User: The target is a cold shock domain-containing protein from Nocardia.

Target sequence: MTPSESAAPGIDRSDWRRGRVFWFDSEKGFGYIKPDDGTEQVFVEYRCIETDGYRTLHAGQPVTFVSMARPRGHEAVTVRPAAGQPEPGVGAEPA

Starting binder: SEKIEKLIELAEEAIETVEFIKKIAENGDKSYDYDDLKRELFFAAGKLINFILELGAETGDFKAKNILLKKVNELLDIGLKYLEEFRRKVNQ

Backbone model:
């Protein structure tokens, strides 16, 4: 009975932002992300972490994420750890 | 000071969230969802932790930072205890 709302179809690449994990409590499963663009920090909960294994993050870890504003602050909708060296990605796209 | 007032405000919000969860757990009120309550707890505590970490980095007062983080962790543990009690009651 996994929530079957795997990634809303409306999320595309232009909605994804880059950031780094400010802190994450791996025991309790929550923390904050600092966006690379310097905007407001973003609350993240473990269930939003897209990974094949343990849903956890580490301080300083590069991530990409989609977020939304809520009355209590900004929250991540989905977060992807950067595989390997975080992707600057730009040079990897054969354009 | 202004920063102390903000710290107190965030602490009060986290405490109020725990007290609310306590009441829900005591009543076994099935109209509330475990995951939603847990998210509210973590969001309130997380804002407080985030502010404490930023303040500690800004001031360099590691002792005050560690004391405050320990207190927030204790509050989180209390809230999580009530959440587990809630889950057990509504699963009865």

All structures and outcomes here are computed predictions, not experimental measurements.

How does Phe43Met in the binder alter its interaction with the target?

Model: The predicted interaction is enhanced. On the binder's second helix, Phe43 lies against the target's Phe43, Arg72, Gly73 and Glu75. Methionine keeps the first three contacts and adds a backbone hydrogen bond to target Tyr32, so its flexible side chain may let the helix settle better. This variant becomes the baseline.

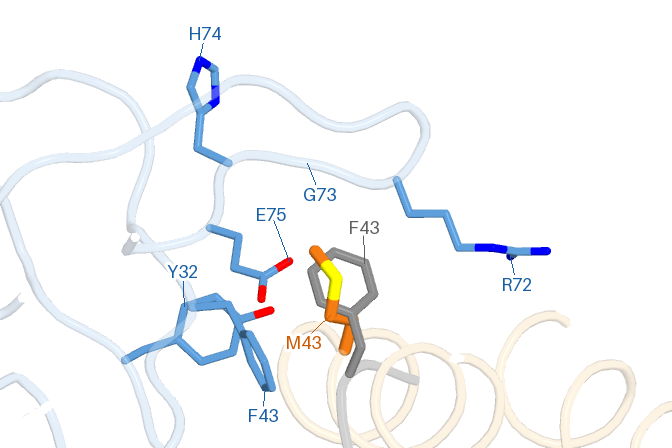
Phe43Met beside target Tyr32, Phe43, Arg72 and Gly73, with the old side chain gray, the new one orange and target residues blue. In every panel, a dashed line is a polar contact in that particular model; the text follows the consensus of the predictions, so the two can differ.

User: Is binding preserved, improved or reduced following Glu40Tyr/Gly46Ile?

Model: Greatly reduced, in the prediction, and the binder cannot be placed reliably. Both positions lie on the second helix, where Glu40 forms a salt bridge with target Arg72 and Gly46 grazes target Trp23, Phe30 and Tyr32. Isoleucine may collide with those rings, though losing the salt bridge could also matter.

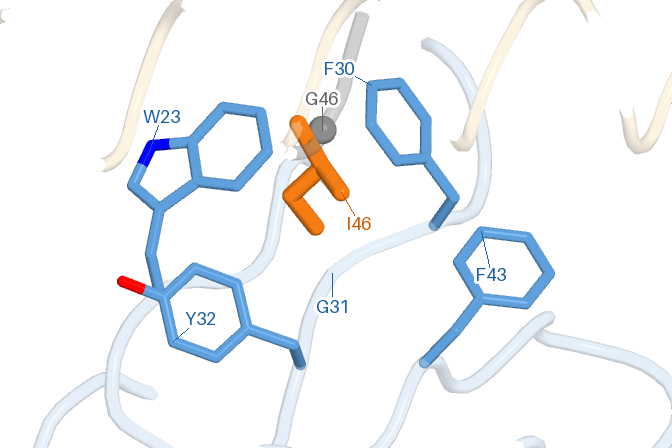
Gly46Ile with target Trp23, Phe30 and Tyr32.

User: Does Glu54Asp leave binding unchanged?

Model: Yes, predicted binding is about the same. Further along the second helix, Glu54 touches target Phe22, pairs with target Lys34 and hydrogen-bonds to target Gln41. The shorter aspartate keeps both polar links and gives up the ring contact at no evident cost. The baseline retains glutamate.

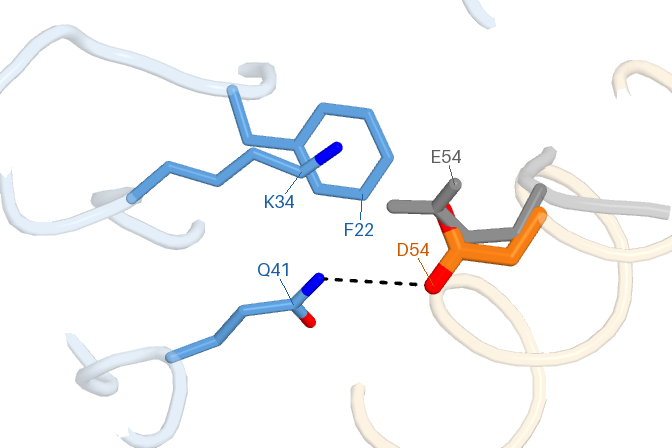
Glu54Asp with target Phe22, Lys34 and Gln41.

User: Does Thr17Tyr do anything to binding at all?

Model: Yes, it strengthens predicted binding. Position 17, on the binder's first helix, only brushes target Arg72 with either side chain, while binder Asn50 loses its contacts with target Gln41. These contacts do not explain the gain. Tyr17 joins Met43 in the baseline.

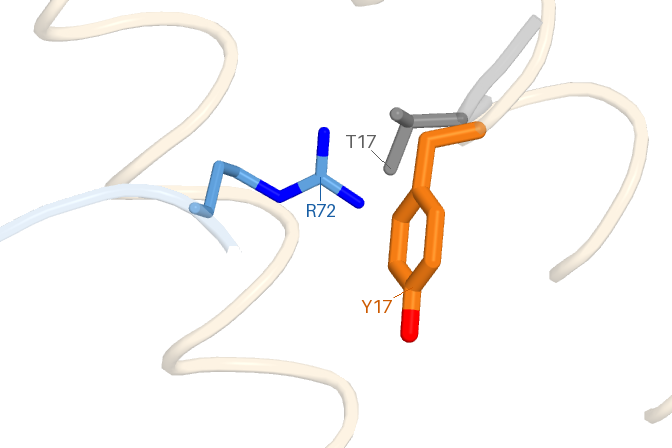
Thr17Tyr with target Arg72.

User: Tighter or looser binding after Lys47Tyr?

Model: Looser, as modelled. Lys47, on the second helix, rests against target Arg72. Tyrosine keeps that contact, reaches target Tyr32, and hydrogen-bonds to the target's Glu40 and Arg72 backbone. The added contacts leave the decline unexplained, and they show that a busier interface need not be a better one. Lysine stays.

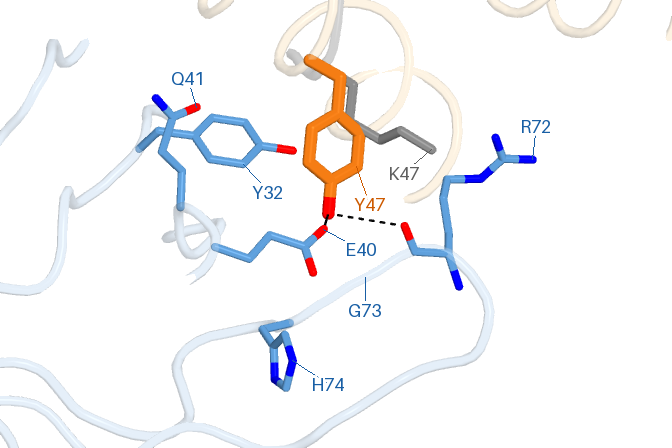
Lys47Tyr with target Tyr32, Glu40 and Arg72.

User: Should I prioritize Asn50Ala when choosing which binders to make?

Model: No, deprioritize it; predicted binding falls sharply. From the second helix, Asn50 lies against target Phe22 and Tyr32 and hydrogen-bonds to target Trp23. Alanine keeps only the Phe22 contact. Its methyl group cannot form a hydrogen bond, which suggests that this aromatic patch needs a polar partner as well as cover.

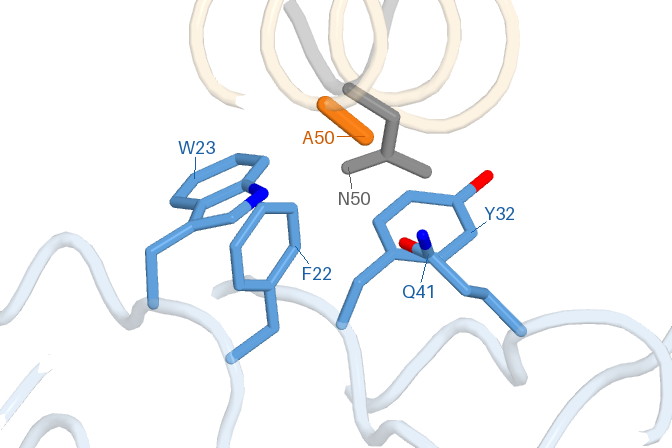
Asn50Ala with target Phe22, Trp23 and Tyr32.

User: How does Asp35Gln alter the interaction?

Model: It leaves the predicted interaction essentially unaltered. Early in the second helix, Asp35 sits against target Arg47 in a salt bridge. Neutral glutamine hydrogen-bonds to the same arginine, so a polar contact appears sufficient here. The baseline keeps aspartate.

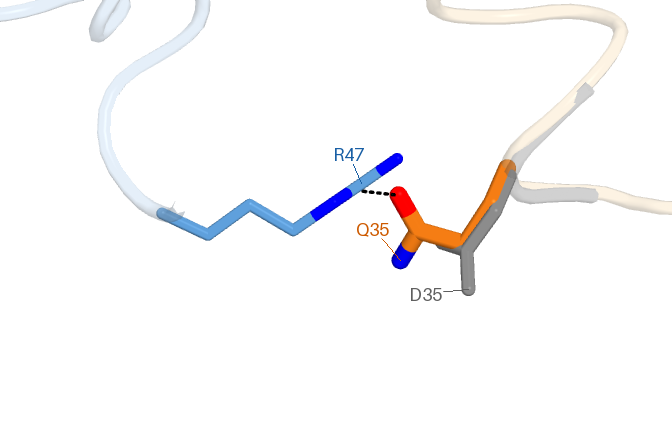
Asp35Gln with target Arg47.

User: Is binding preserved, improved or reduced following Glu54Lys/Leu80Phe?

Model: Predicted binding is greatly reduced. Lys54 loses glutamate's contacts with target Phe22 and Gln41, and Phe80, on the third helix, loses leucine's contact with target Lys28. The new lysine may also be repelled by target Lys34, and binder Lys38 now sits near the similarly charged target Arg47. Neither replacement can be blamed alone, and neither is kept.

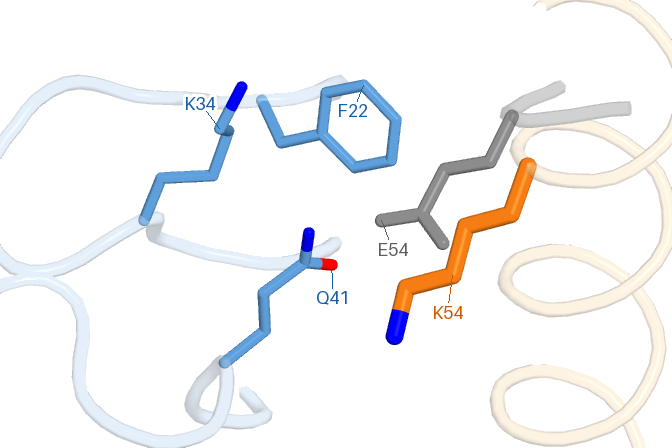
Glu54Lys with target Phe22, Lys34 and Gln41.

User: Does Glu54Val/Lys65Val leave binding unchanged?

Model: No, computed binding goes down. Short, nonpolar Val54 no longer engages target Phe22 or Gln41. Position 65, on the third helix, has no consistent target contact before or after. The lost contacts may matter, as may valine's poor fit to helices at either site, but this pair cannot separate those effects.

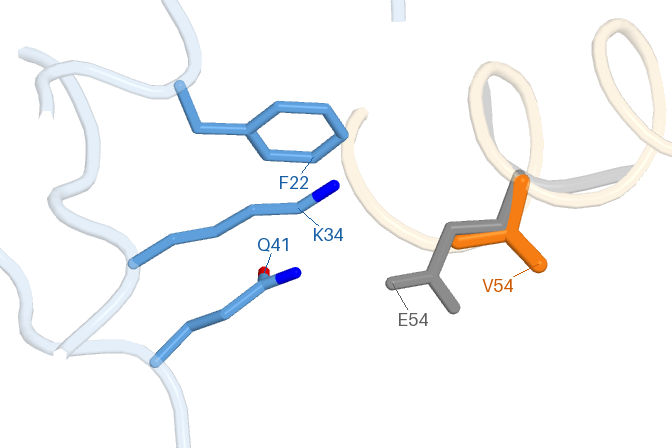
Glu54Val with target Phe22, Lys34 and Gln41.

User: Does Tyr17Val/Asn50Ser do anything to binding?

Model: Yes, it is predicted to strengthen it. Val17 only skims target Arg72, as tyrosine does. Ser50 gives up asparagine's contact with target Tyr32, keeps the Phe22 contact and Trp23 hydrogen bond, and adds a hydrogen bond to target Gln41. A small hydroxyl plausibly suits this spot, although valine may share the credit. The baseline now carries Val17, Met43 and Ser50.

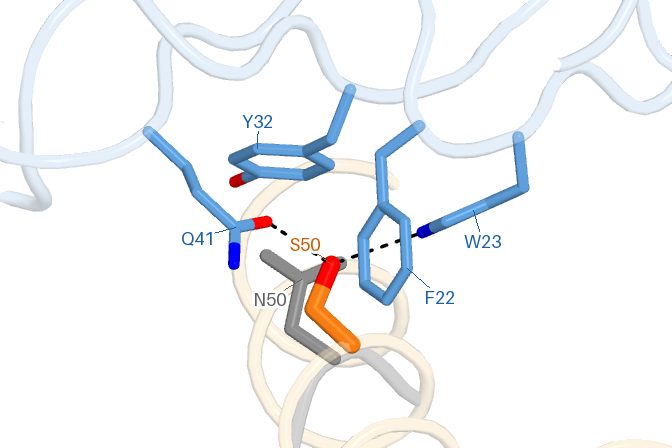
Asn50Ser with target Phe22, Trp23, Tyr32 and Gln41.

User: Tighter or looser after Met43Leu?

Model: Looser, by prediction. Leucine retains the backbone hydrogen bond to target Tyr32 and still meets target Phe43 and Arg72, but it touches target Glu75 in place of Gly73. The starting phenylalanine also touches Glu75. Methionine's slender, unbranched chain may follow this surface better than either a branch or a ring, and it stays.

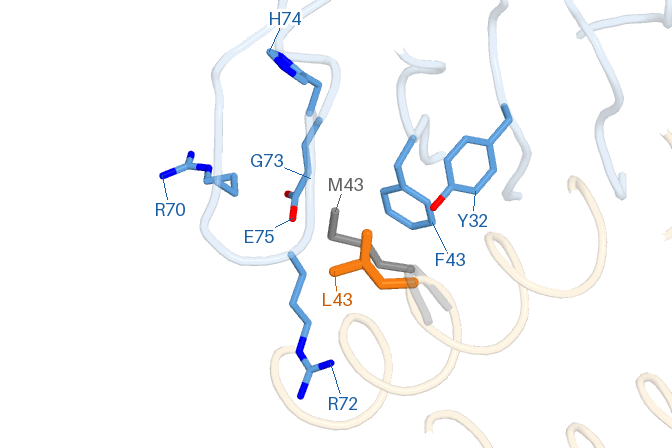
Met43Leu with target Tyr32, Phe43, Arg72, Gly73 and Glu75.

User: Should I prioritize Arg39Tyr/Met43Gln?

Model: No, expected binding falls steeply. On the second helix, Tyr39 lies against target Phe43, Arg70 and Glu75 but lacks arginine's salt bridge to Glu75. Gln43 loses contact with target Gly73 while adding hydrogen bonds to the target's Tyr32 and Arg72 backbone. Those bonds may not repay the cost of taking a polar amide out of water, though the tyrosine could also be responsible.

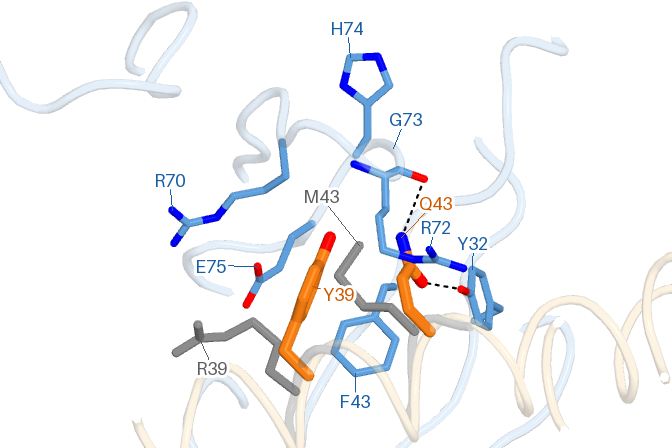
Arg39Tyr/Met43Gln with target Tyr32, Phe43, Arg70, Arg72 and Glu75.

User: How does Ile21Val/Ser50Ala alter the interaction?

Model: The modelled interaction is greatly diminished. Position 21, on the first helix, makes no lasting target contact in either form. Ala50 still touches target Phe22 but loses the hydrogen bonds to target Trp23 and Gln41. This echoes Asn50Ala and points to the missing polar group, although Val21 might also disturb the binder's own packing.

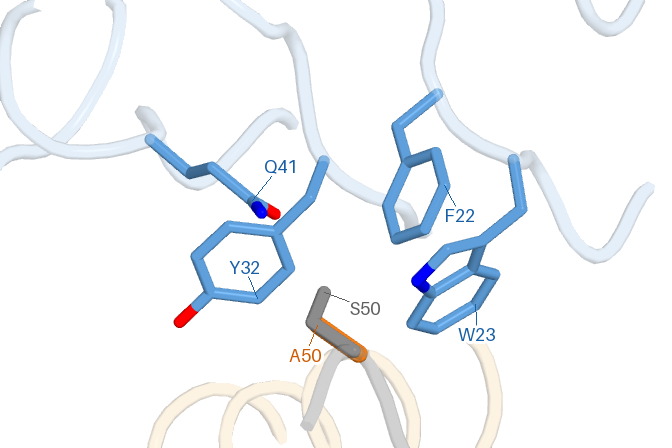
Ser50Ala with target Phe22, Trp23 and Gln41.

User: Is binding preserved, improved or reduced following Ser50Trp?

Model: Much reduced, according to the prediction. Tryptophan touches target Phe22 and hydrogen-bonds to target Gln41, but serine's bond to target Trp23 is gone. Binder Glu54 also loses its links to target Lys34 and Gln41, suggesting that the large ring crowds its neighbors. Serine stays.

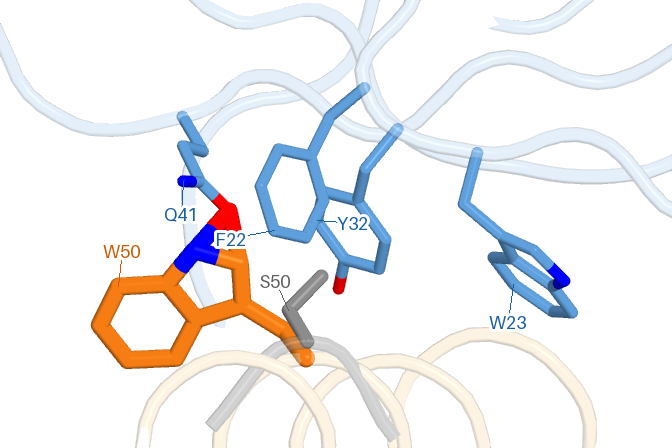
Ser50Trp with target Phe22, Trp23, Tyr32 and Gln41.

User: Does Arg39Val/Glu54Phe leave binding unchanged?

Model: Yes, computed binding is roughly unchanged. Val39 hardly reaches the target, giving up the salt bridge to target Glu75 but also removing a positive charge near target Arg70. Phe54 loses glutamate's contacts with target Phe22, Lys34 and Gln41. The effects may offset each other, or these contacts may simply contribute little. The baseline stands.

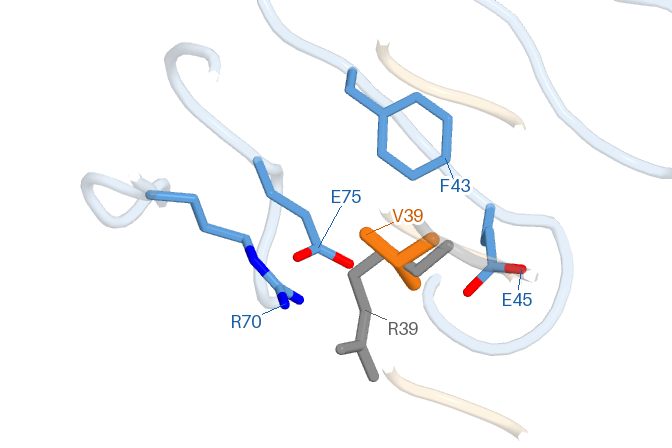
Arg39Val with target Phe43, Glu45, Arg70 and Glu75.

User: Does Phe42Leu do anything to binding at all?

Model: Not really, it is predicted to be neutral. Phe42, on the second helix, rests on target Phe30 and Phe43. Leucine covers both rings and also reaches target Glu45, so hydrophobic bulk seems enough without an aromatic ring. The baseline keeps phenylalanine.

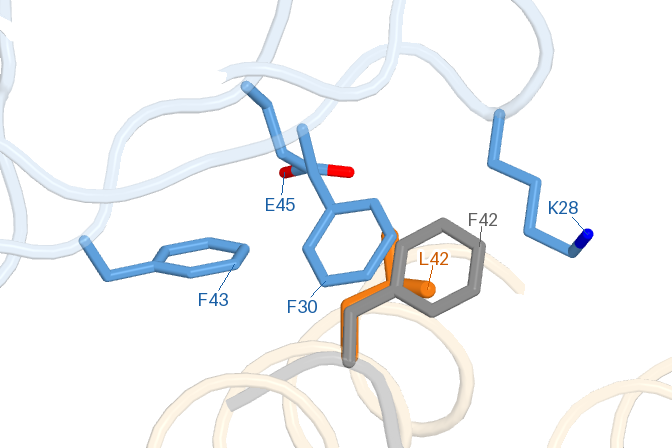
Phe42Leu with target Phe30, Phe43 and Glu45.

User: Tighter or looser after Gly46Arg?

Model: Far looser, as modelled, with no dependable bound arrangement. Having no side chain, Gly46 lets the helix pass close to target Trp23, Phe30 and Tyr32. A long, charged arginine probably has no room there. The variant containing Gly46Ile behaves similarly, but here position 46 changes alone.

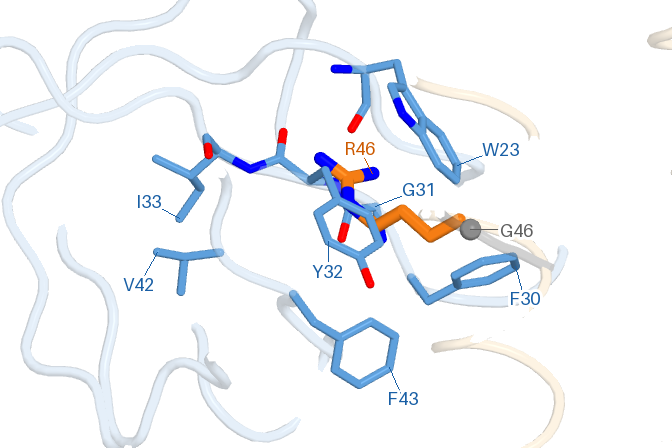
Gly46Arg, laid onto the baseline's pose, with target Trp23, Phe30, Tyr32 and Phe43.

User: Should I prioritize Arg39Glu?

Model: There is no particular reason to; predicted binding is about the same. Arg39 pairs with target Glu75 while sitting near the positive target Arg70. Glutamate reverses this, pairing with Arg70 while sitting near the target's negative Glu45 and Glu75. Both touch target Phe43, and this mixed patch apparently offers either charge a similar balance. Arginine stays.

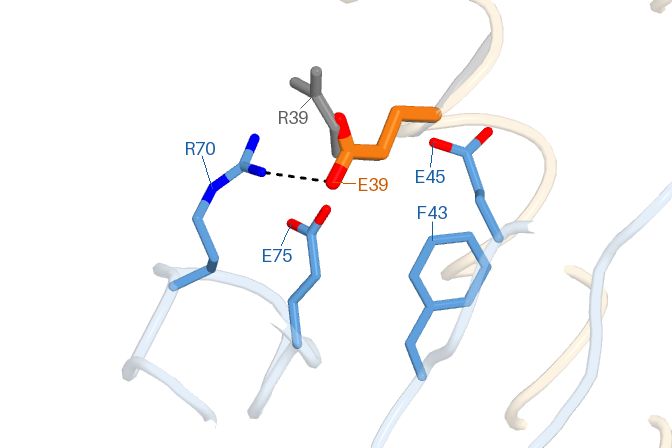
Arg39Glu with target Phe43, Glu45, Arg70 and Glu75.

User: Which design is best overall, and what does this target want from a binder?

Model: The best carries Thr17Val/Phe43Met/Asn50Ser relative to the start, and its predicted binding is far better.

Final binder: SEKIEKLIELAEEAIEVVEFIKKIAENGDKSYDYDDLKRELFMAAGKLISFILELGAETGDFKAKNILLKKVNELLDIGLKYLEEFRRKVNQ

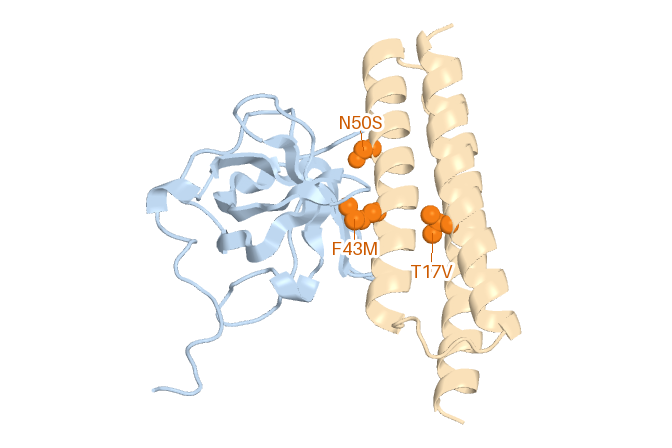
The whole final complex, with the target pale blue, the binder pale orange and side chains that differ from the start as orange spheres.

The predictions favor a binder whose second helix lies closely across the target's aromatic face of Phe22, Trp23, Phe30, Tyr32 and Phe43. Three binder positions show the clearest preferences. At 43, flexible, nonpolar methionine does better than phenylalanine or leucine. At 46, glycine appears to leave the room needed for a close approach. At 50, the preference is for a small polar side chain that hydrogen-bonds to target Trp23, as asparagine can and as serine does in the best design.

Around these, binder Phe42, Ile49 and Leu53 cover the target's rings, with leucine also acceptable at 42, while Leu76 and Leu80 on the third helix meet target Lys28. Of this group, only position 42 is varied alone, so the others' roles rest mainly on the modelled structure. Position 17 can influence predicted binding despite scant contact, for reasons that remain unclear.

Several charged binder positions are more forgiving: 35 accepts glutamine, 39 either charge, and 54 aspartate, or phenylalanine when paired with Val39. An acidic residue remains the cautious choice at 54, since the paired variants with lysine or valine there fare worse. Above all, the predictions favor avoiding bulk at 46, alanine or tryptophan at 50, tyrosine in place of Lys47, and the combination of Tyr39 with Gln43.